# Side-chain choices in a minibinder for a hemerythrin domain

The target is a hemerythrin domain-containing protein from a Planctomycetota bacterium.

Target sequence: MDAIQLLKRDHDQFRALLEKLEETSDRAIKARSALFHSLKAELVAHETIEEEILYPTMAEHRSAEDIVAHSYEEHHVIDVLLDELETLSFEDEAWSAKAHVLKENLEHHLEDEEEDLFPKALRLLSAEERADLGDEMEERQDEVLEAAVAHPHARVDKPR

Starting binder: MRRRRPLTPEELAIRRRTAELLAEFEREVEELARREGLSEAEAFAIQHQARIAARVARRLADRGHGEAARRVAGAFEDMRREVFGDD

Predicted structure:
């Protein structure tokens, strides 16, 4: 699969997960927890393949250095919000407000990538390069997610 | 526009089996939700975890990692037993 097509599919999954998470009521704490952990697992795997594979490759091009640096900072903001949400009790009154802030920041990040980063990647990388990156990214994503699937109650964190 | 190599009969069988398992599991979760009063969000969360496992198993099979694909499929089967209590 082309690297950009892979990431766009992940973005669609994030939008679906965010929509379902927003639909949880204060009564649905088990659902809230399950949706959050699914979102976090997918996000961690998604960020891992971008940070380890796509972003370094794009940063070899001077015209992409600023976009890539911006994308890393957006990941950092999302990571902080994910950690804070995992630390809060799911029934905490602040949980919903912080989840909304995560949604706003994640959606903004997805839009920034789709409108700026991905078009830049299409210009800078050949179709063959994107296909090769996509294969590497899929394999790495599966490695990260395989650990999450094998240990469904374990905490999911970015690999070292 | 990379063309994928032809899948082996074993890889095709794993793809078919995981797709069948996912479809069955999604229907079973929907029935469970109606019977037990699960919210739509709860049913979706359970089904999404299964979708992750099925996707990973399919991709491992497609890459020729049949043992890993079977392990992930086994974890999927364990998840199904945990949700429904099939022993």
């Amino acid at each position: 699969m082309d690297a950009i097509q892979l990431l766009k599919r992940d973005h669609d999954q994030f939008r679906a997960l965010l929509e379902k998470l927003e639909e949880t009521s204060d009564r649905a704490i088990k659902a809230r927890s399950a949706l959050f952990h699914s979102l976090k697992a997918e996000l961690v795997a998604h960020e891992t393949i971008e940070e380890e594979i796509l972003y370094p490759t794009m940063a070899e091009h001077r015209s992409a250095e600023d976009i890539v640096a911006h994308s890393y900072e957006e990941h950092h903001v999302i990571d902080v919000l994910l950690d804070e949400l995992e630390t809060l009790s799911f029934e905490d009154e602040a949980w919903s407000a912080k989840a909304h802030v995560l949604k706003e920041n994640l959606e903004h990040h997805l839009e920034d990538e789709e409108e700026d980063l991905f078009p830049k990647a299409l210009r800078l990388l050949s179709a063959e390069e994107r296909a090769d990156l996509g294969d590497e990214m899929e394999e790495r994503q599966d490695e990260v997610l395989e650990a999450a699937v094998a240990h469904p109650h374990a905490r999911v964190d970015k690999p070292r | 526009m990379r063309r994928r190599r032809p899948l082996t009969p074993e890889e095709l069988a794993i793809r078919r089996r995981t797709a069948e398992l996912l479809a069955e599991f999604e229907r079973e979760v929907e029935e469970l939700a109606r019977r037990e009063g699960l919210s739509e969000a709860e049913a979706f969360a359970i089904q999404h975890q299964a979708r992750i496992a099925a996707r990973v198993a399919r991709r491992l099979a497609d890459r020729g990692h049949g043992e890993a694909a079977r392990r992930v499929a086994g974890a999927f089967e364990d998840m199904r037993r945990e949700v429904f209590g099939d022993d």

Nothing was tested at the bench: all structures and effects on binding are a model's predictions.

## 1. Mutant I52L

I52L, in the binder's second helix, ranked far higher than the starting design. With Ile52, the model could not place the binder reliably; with Leu52, it did, and the new side chain lay against target Glu42 and Val149. Leucine branches farther from the backbone than isoleucine, which may have suited both the helix and this patch. The mutant became the incumbent.

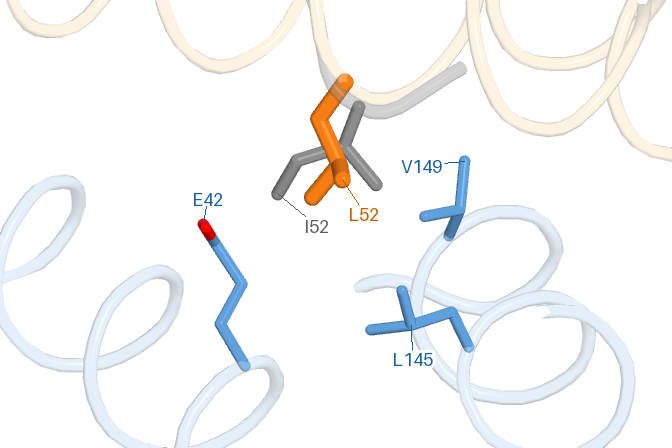
I52L beside target Glu42, Leu145 and Val149, with the old side chain gray, the new one orange and target residues blue. These views use one predicted model apiece and draw its polar contacts as dashes; the text counts only contacts that most of the models share.

## 2. Mutant A75P

A75P, in the third helix, was far inferior by the score. Both alanine and proline touched target Ala150, while elsewhere binder Val72 reached target Val149 and binder Arg2 lost its salt bridge to target Asp135. Proline cannot donate a backbone hydrogen bond, so a disturbed helix was a plausible cause. Ala75 stayed.

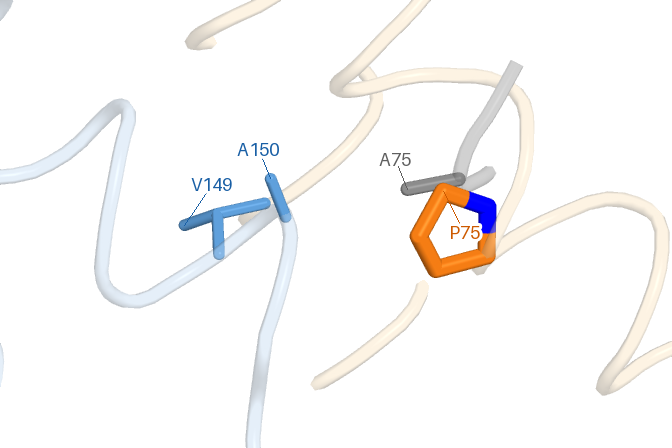
A75P with target Val149 and Ala150.

## 3. Mutant D78R

With D78R, also in the third helix, the ranking was essentially unchanged. Asp78 had no lasting contact with the target, whereas arginine hydrogen-bonded to the backbone of target Ala150. Binder Arg2 again lost its salt bridge. The new bond brought no net benefit, and the edit was dropped.

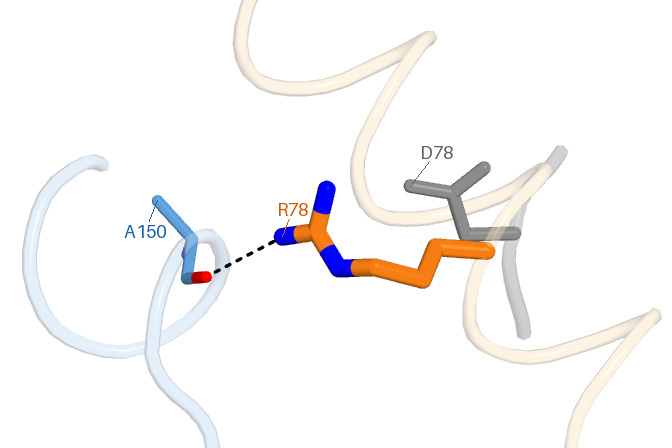
D78R with target Ala150.

## 4. Mutant L52W

L52W made the binder less likely to bind, by the model. Tryptophan kept leucine's contacts with target Glu42 and Val149 and added Ser38, Ala41 and Leu145. Other second-helix residues also gained contacts, around target Ala28, Ala31 and Ala34. The bulky ring may have nudged the helix into a poorer fit despite touching more surface. Leu52 was retained.

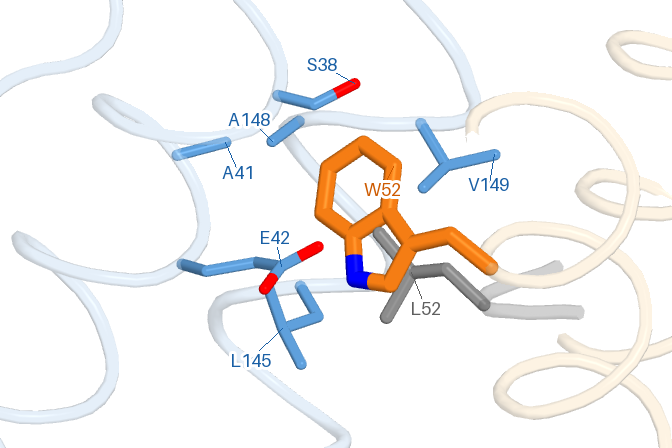
L52W among target Ser38, Ala41, Glu42, Leu145 and Val149.

## 5. Mutant F44G

F44G, in the second helix, ranked lower than the incumbent. Phenylalanine had rested against target Lys20 and Leu35; glycine made no steady contact. Farther along, binder Arg55 gained a salt bridge to target Glu42, while Arg59 lost one to target Glu138. Removing a nonpolar ring, and leaving a flexible residue in a helix, probably explained the decline. Phe44 remained.

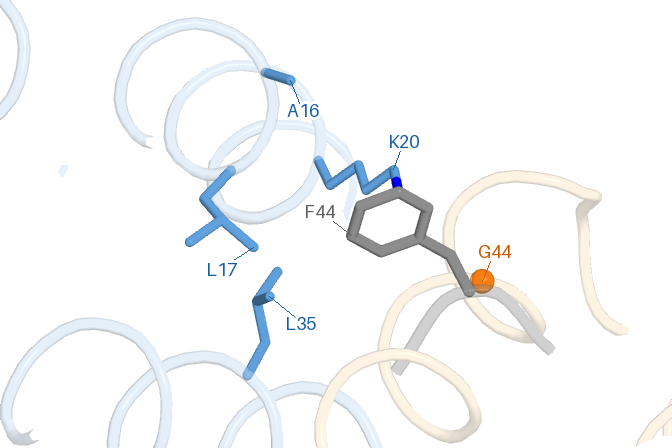
F44G near target Leu17, Lys20 and Leu35.

## 6. Mutant R71I

By the score, R71I in the third helix was inferior. Arginine had formed a salt bridge with target Glu146, whereas isoleucine only grazed target Ala150. A shorter, uncharged side chain apparently offered little to replace that pairing, and the incumbent stood.

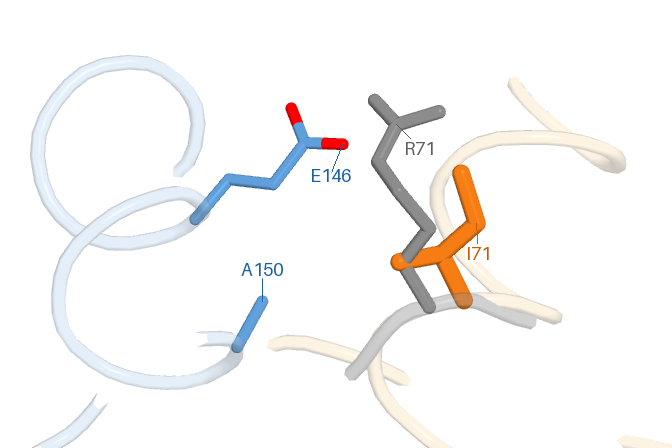
R71I with target Glu146 and Ala150.

## 7. Mutant H65N

H65N, in the loop between the second and third helices, ranked about level with the incumbent. Histidine had hydrogen-bonded to target Glu139, but asparagine found no steady partner, and binder Arg2 let go of target Asp135. Neither interaction seemed essential. The edit was not kept.

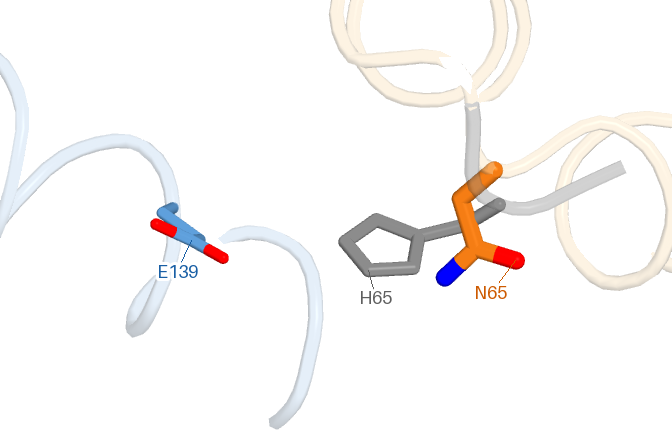
H65N with target Glu139.

## 8. Mutant E42D

The model judged E42D, in the binder's second helix, far more likely to bind. Glutamate had only leaned on target Ala31. Aspartate kept that contact, added Ala28, and hydrogen-bonded to both the side chain and backbone of Ser25 in a target loop.

Nearby, binder Ala41, Phe44 and Ala45 gained contacts with target Glu23, Leu17 and Ala31, respectively, although Phe44 left target Leu35 and binder Arg59 left target Glu138. With the charge unchanged, the benefit probably came from reach: the shorter chain set its carboxylate where the loop could bond to it. I52L+E42D became the incumbent.

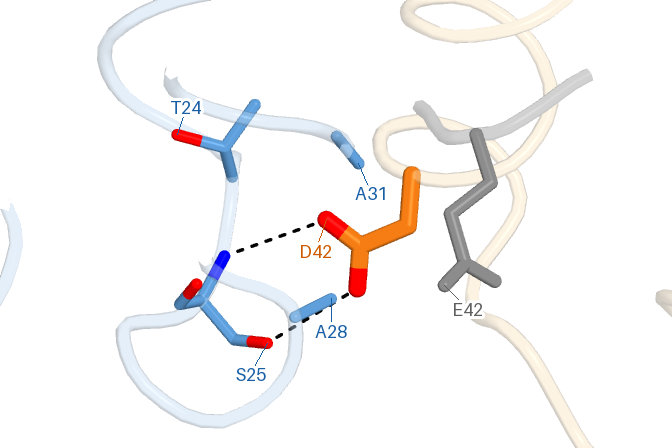
E42D with target Thr24, Ser25, Ala28 and Ala31.

## 9. Mutant F44H

F44H ranked far lower. Phenylalanine had covered target Leu17 and Lys20; histidine stayed against Lys20 and hydrogen-bonded to it, but lost Leu17. Binder Ala41 also parted from target Glu23. Together with the glycine mutant, this suggested a need for a large hydrophobic surface that a polar ring could not supply. Phe44 was kept.

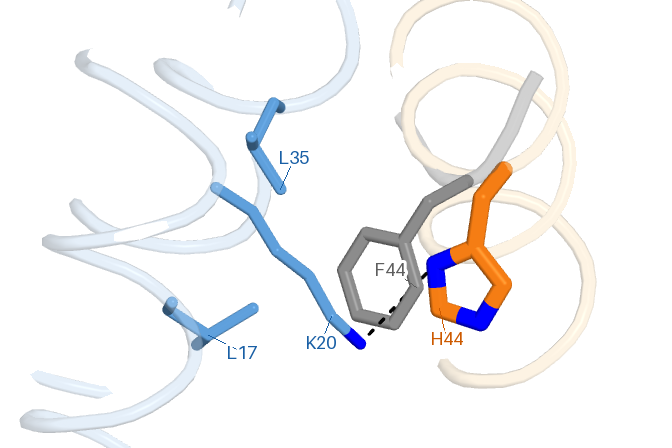
F44H near target Leu17, Lys20 and Leu35.

## 10. Mutant A45E

A45E, in the second helix, left the binder far less likely to bind, by the model. Alanine had nestled against target Ala31 and Leu35; with glutamate, the binder had no reliable placement. A longer, charged side chain probably could not fit this tight, nonpolar spot. Ala45 stayed.

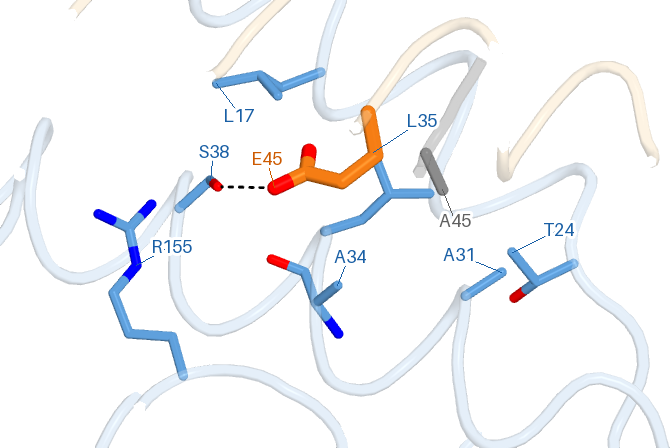
A45E near target Ala31, Ala34, Leu35 and Ser38.

## 11. Mutant H48Y

H48Y, in the second helix, was superior by the score. Histidine had touched target Leu17 and Leu35 and hydrogen-bonded to target Glu42. Tyrosine preserved these interactions, added a hydrogen bond to target Gln13, and pressed against target Ser38 and Glu42. Binder Val72 also met target Val149. A larger ring tipped with a hydroxyl seemed to suit this partly greasy, partly polar site. I52L+E42D+H48Y became the incumbent.

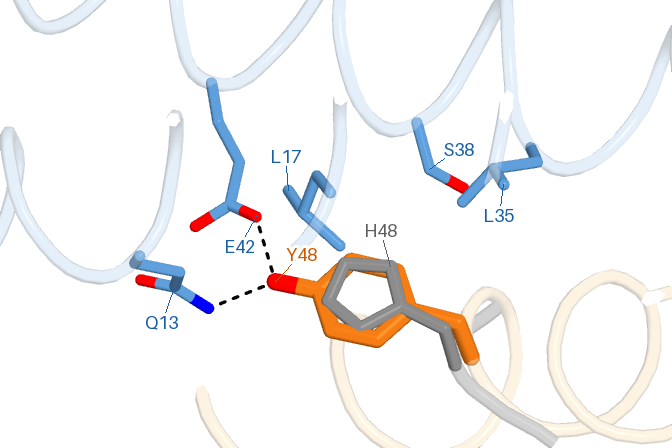
H48Y among target Gln13, Leu17, Leu35, Ser38 and Glu42.

## 12. Mutant R59M

R59M, in the second helix, ranked far below the incumbent. Arginine had formed a salt bridge with target Asp142, despite lying near the positive target Arg9. Methionine still touched Asp142 but could not pair with its charge, and binder Tyr48, Leu60 and Arg63 lost contacts too. The salt bridge evidently mattered more than any relief from repulsion, so Arg59 remained.

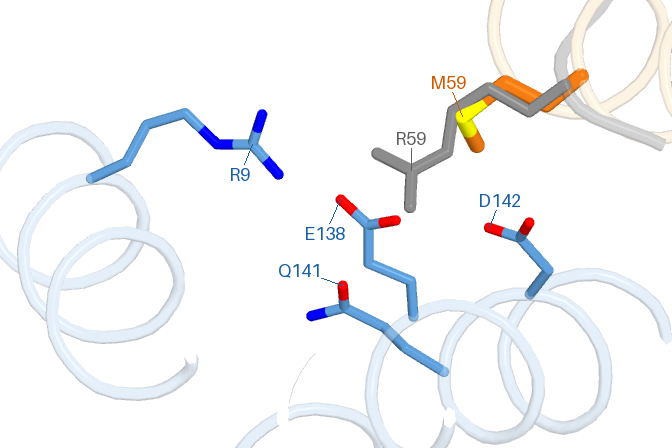
R59M with target Arg9, Glu138, Gln141 and Asp142.

## 13. Mutant V56L

The score hardly moved with V56L, in the second helix. Valine had touched target Leu145 and Glu146, and leucine extended this to Asp142 and Val149. However, binder Leu60 and Val72 lost their contacts with those same added residues. Leucine may simply have taken over from its neighbors, and it was not adopted.

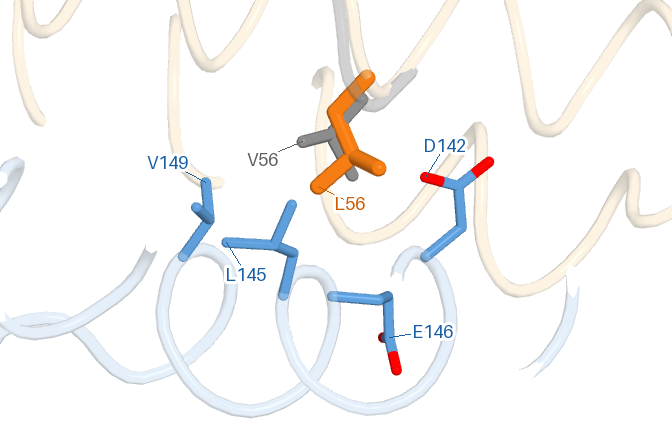
V56L with target Asp142, Leu145, Glu146 and Val149.

## 14. Mutant R71Y

R71Y proved far inferior by the score. Tyrosine lay against target Ala150 but gave up arginine's salt bridge to target Glu146. Binder Arg63 also lost its bridge to target Glu138, and binder Arg55 came near the like charge of target Arg9. As with isoleucine, nonpolar contact seemed a poor substitute for charge. Arg71 was retained.

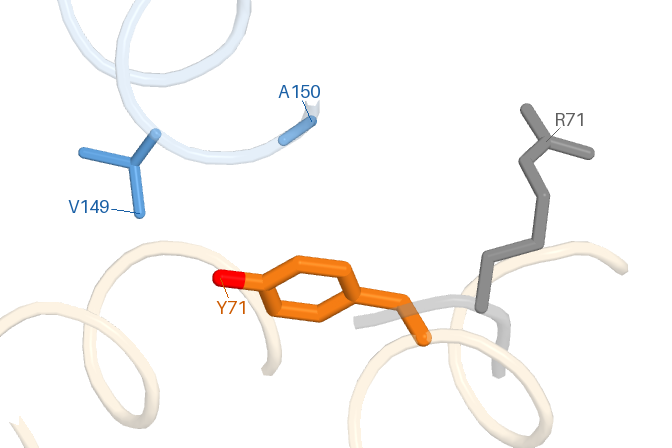
R71Y near target Val149 and Ala150, with the old binder laid onto the new pose.

## 15. Mutant R71I

R71I, now made on the current incumbent, ranked far lower. Again the salt bridge to target Glu146 gave way to a glancing contact with Ala150. Binder Arg63 and His65 also lost their polar bonds to target Glu139, suggesting that Arg71 helped hold this region in place. The edit was discarded.

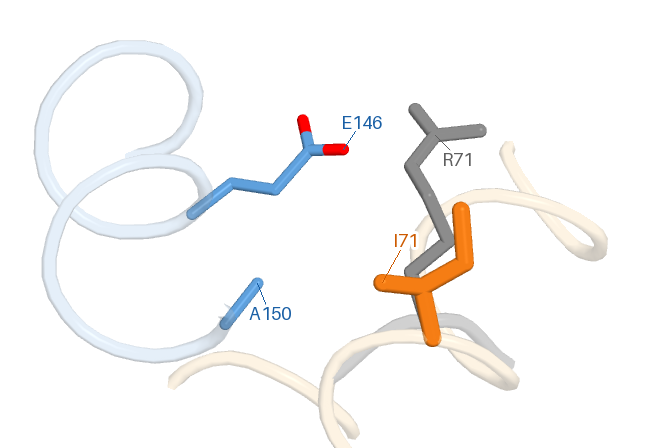
R71I on this incumbent, with target Glu146 and Ala150.

## The final design

The best design was I52L+E42D+H48Y, which ranked far higher than the start and had a confidently predicted interface.

Final binder: MRRRRPLTPEELAIRRRTAELLAEFEREVEELARREGLSEADAFAIQYQARLAARVARRLADRGHGEAARRVAGAFEDMRREVFGDD

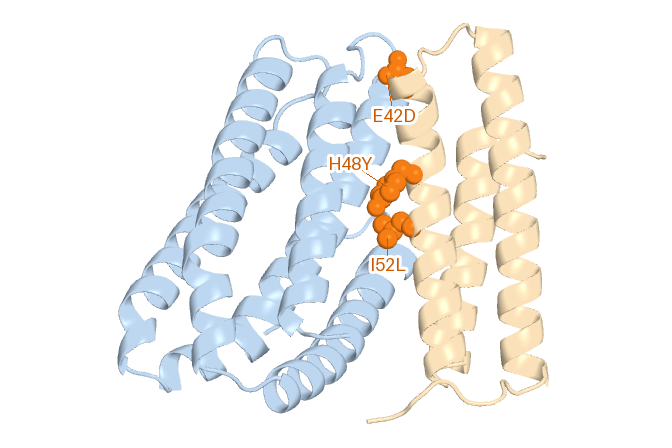
The final complex, with the target pale blue, the binder pale orange and side chains that differ from the start as orange spheres.

## What the target wants

The predictions favored an interface carried mainly by the binder's second helix. Position 42 suited a short acid bonding to target Ser25, position 44 a hydrophobic ring over target Leu17 and Lys20, and position 45 a small nonpolar residue against target Ala31 and Leu35. Tyrosine at 48 joined nonpolar contact with hydrogen bonds to target Gln13 and Glu42, and leucine at 52 fitted beside target Val149. Arginines at binder positions 59 and 71 matched the acidic target Asp142 and Glu146.

The model disfavored neutralizing those arginines, shrinking Phe44 or making it polar, and placing glutamate at 45, isoleucine or tryptophan at 52, or proline at 75. Binder positions 56, 65 and 78 tolerated the edits tried. Added contacts alone did not raise the ranking; the predictions favored side chains whose size, shape and charge matched their site.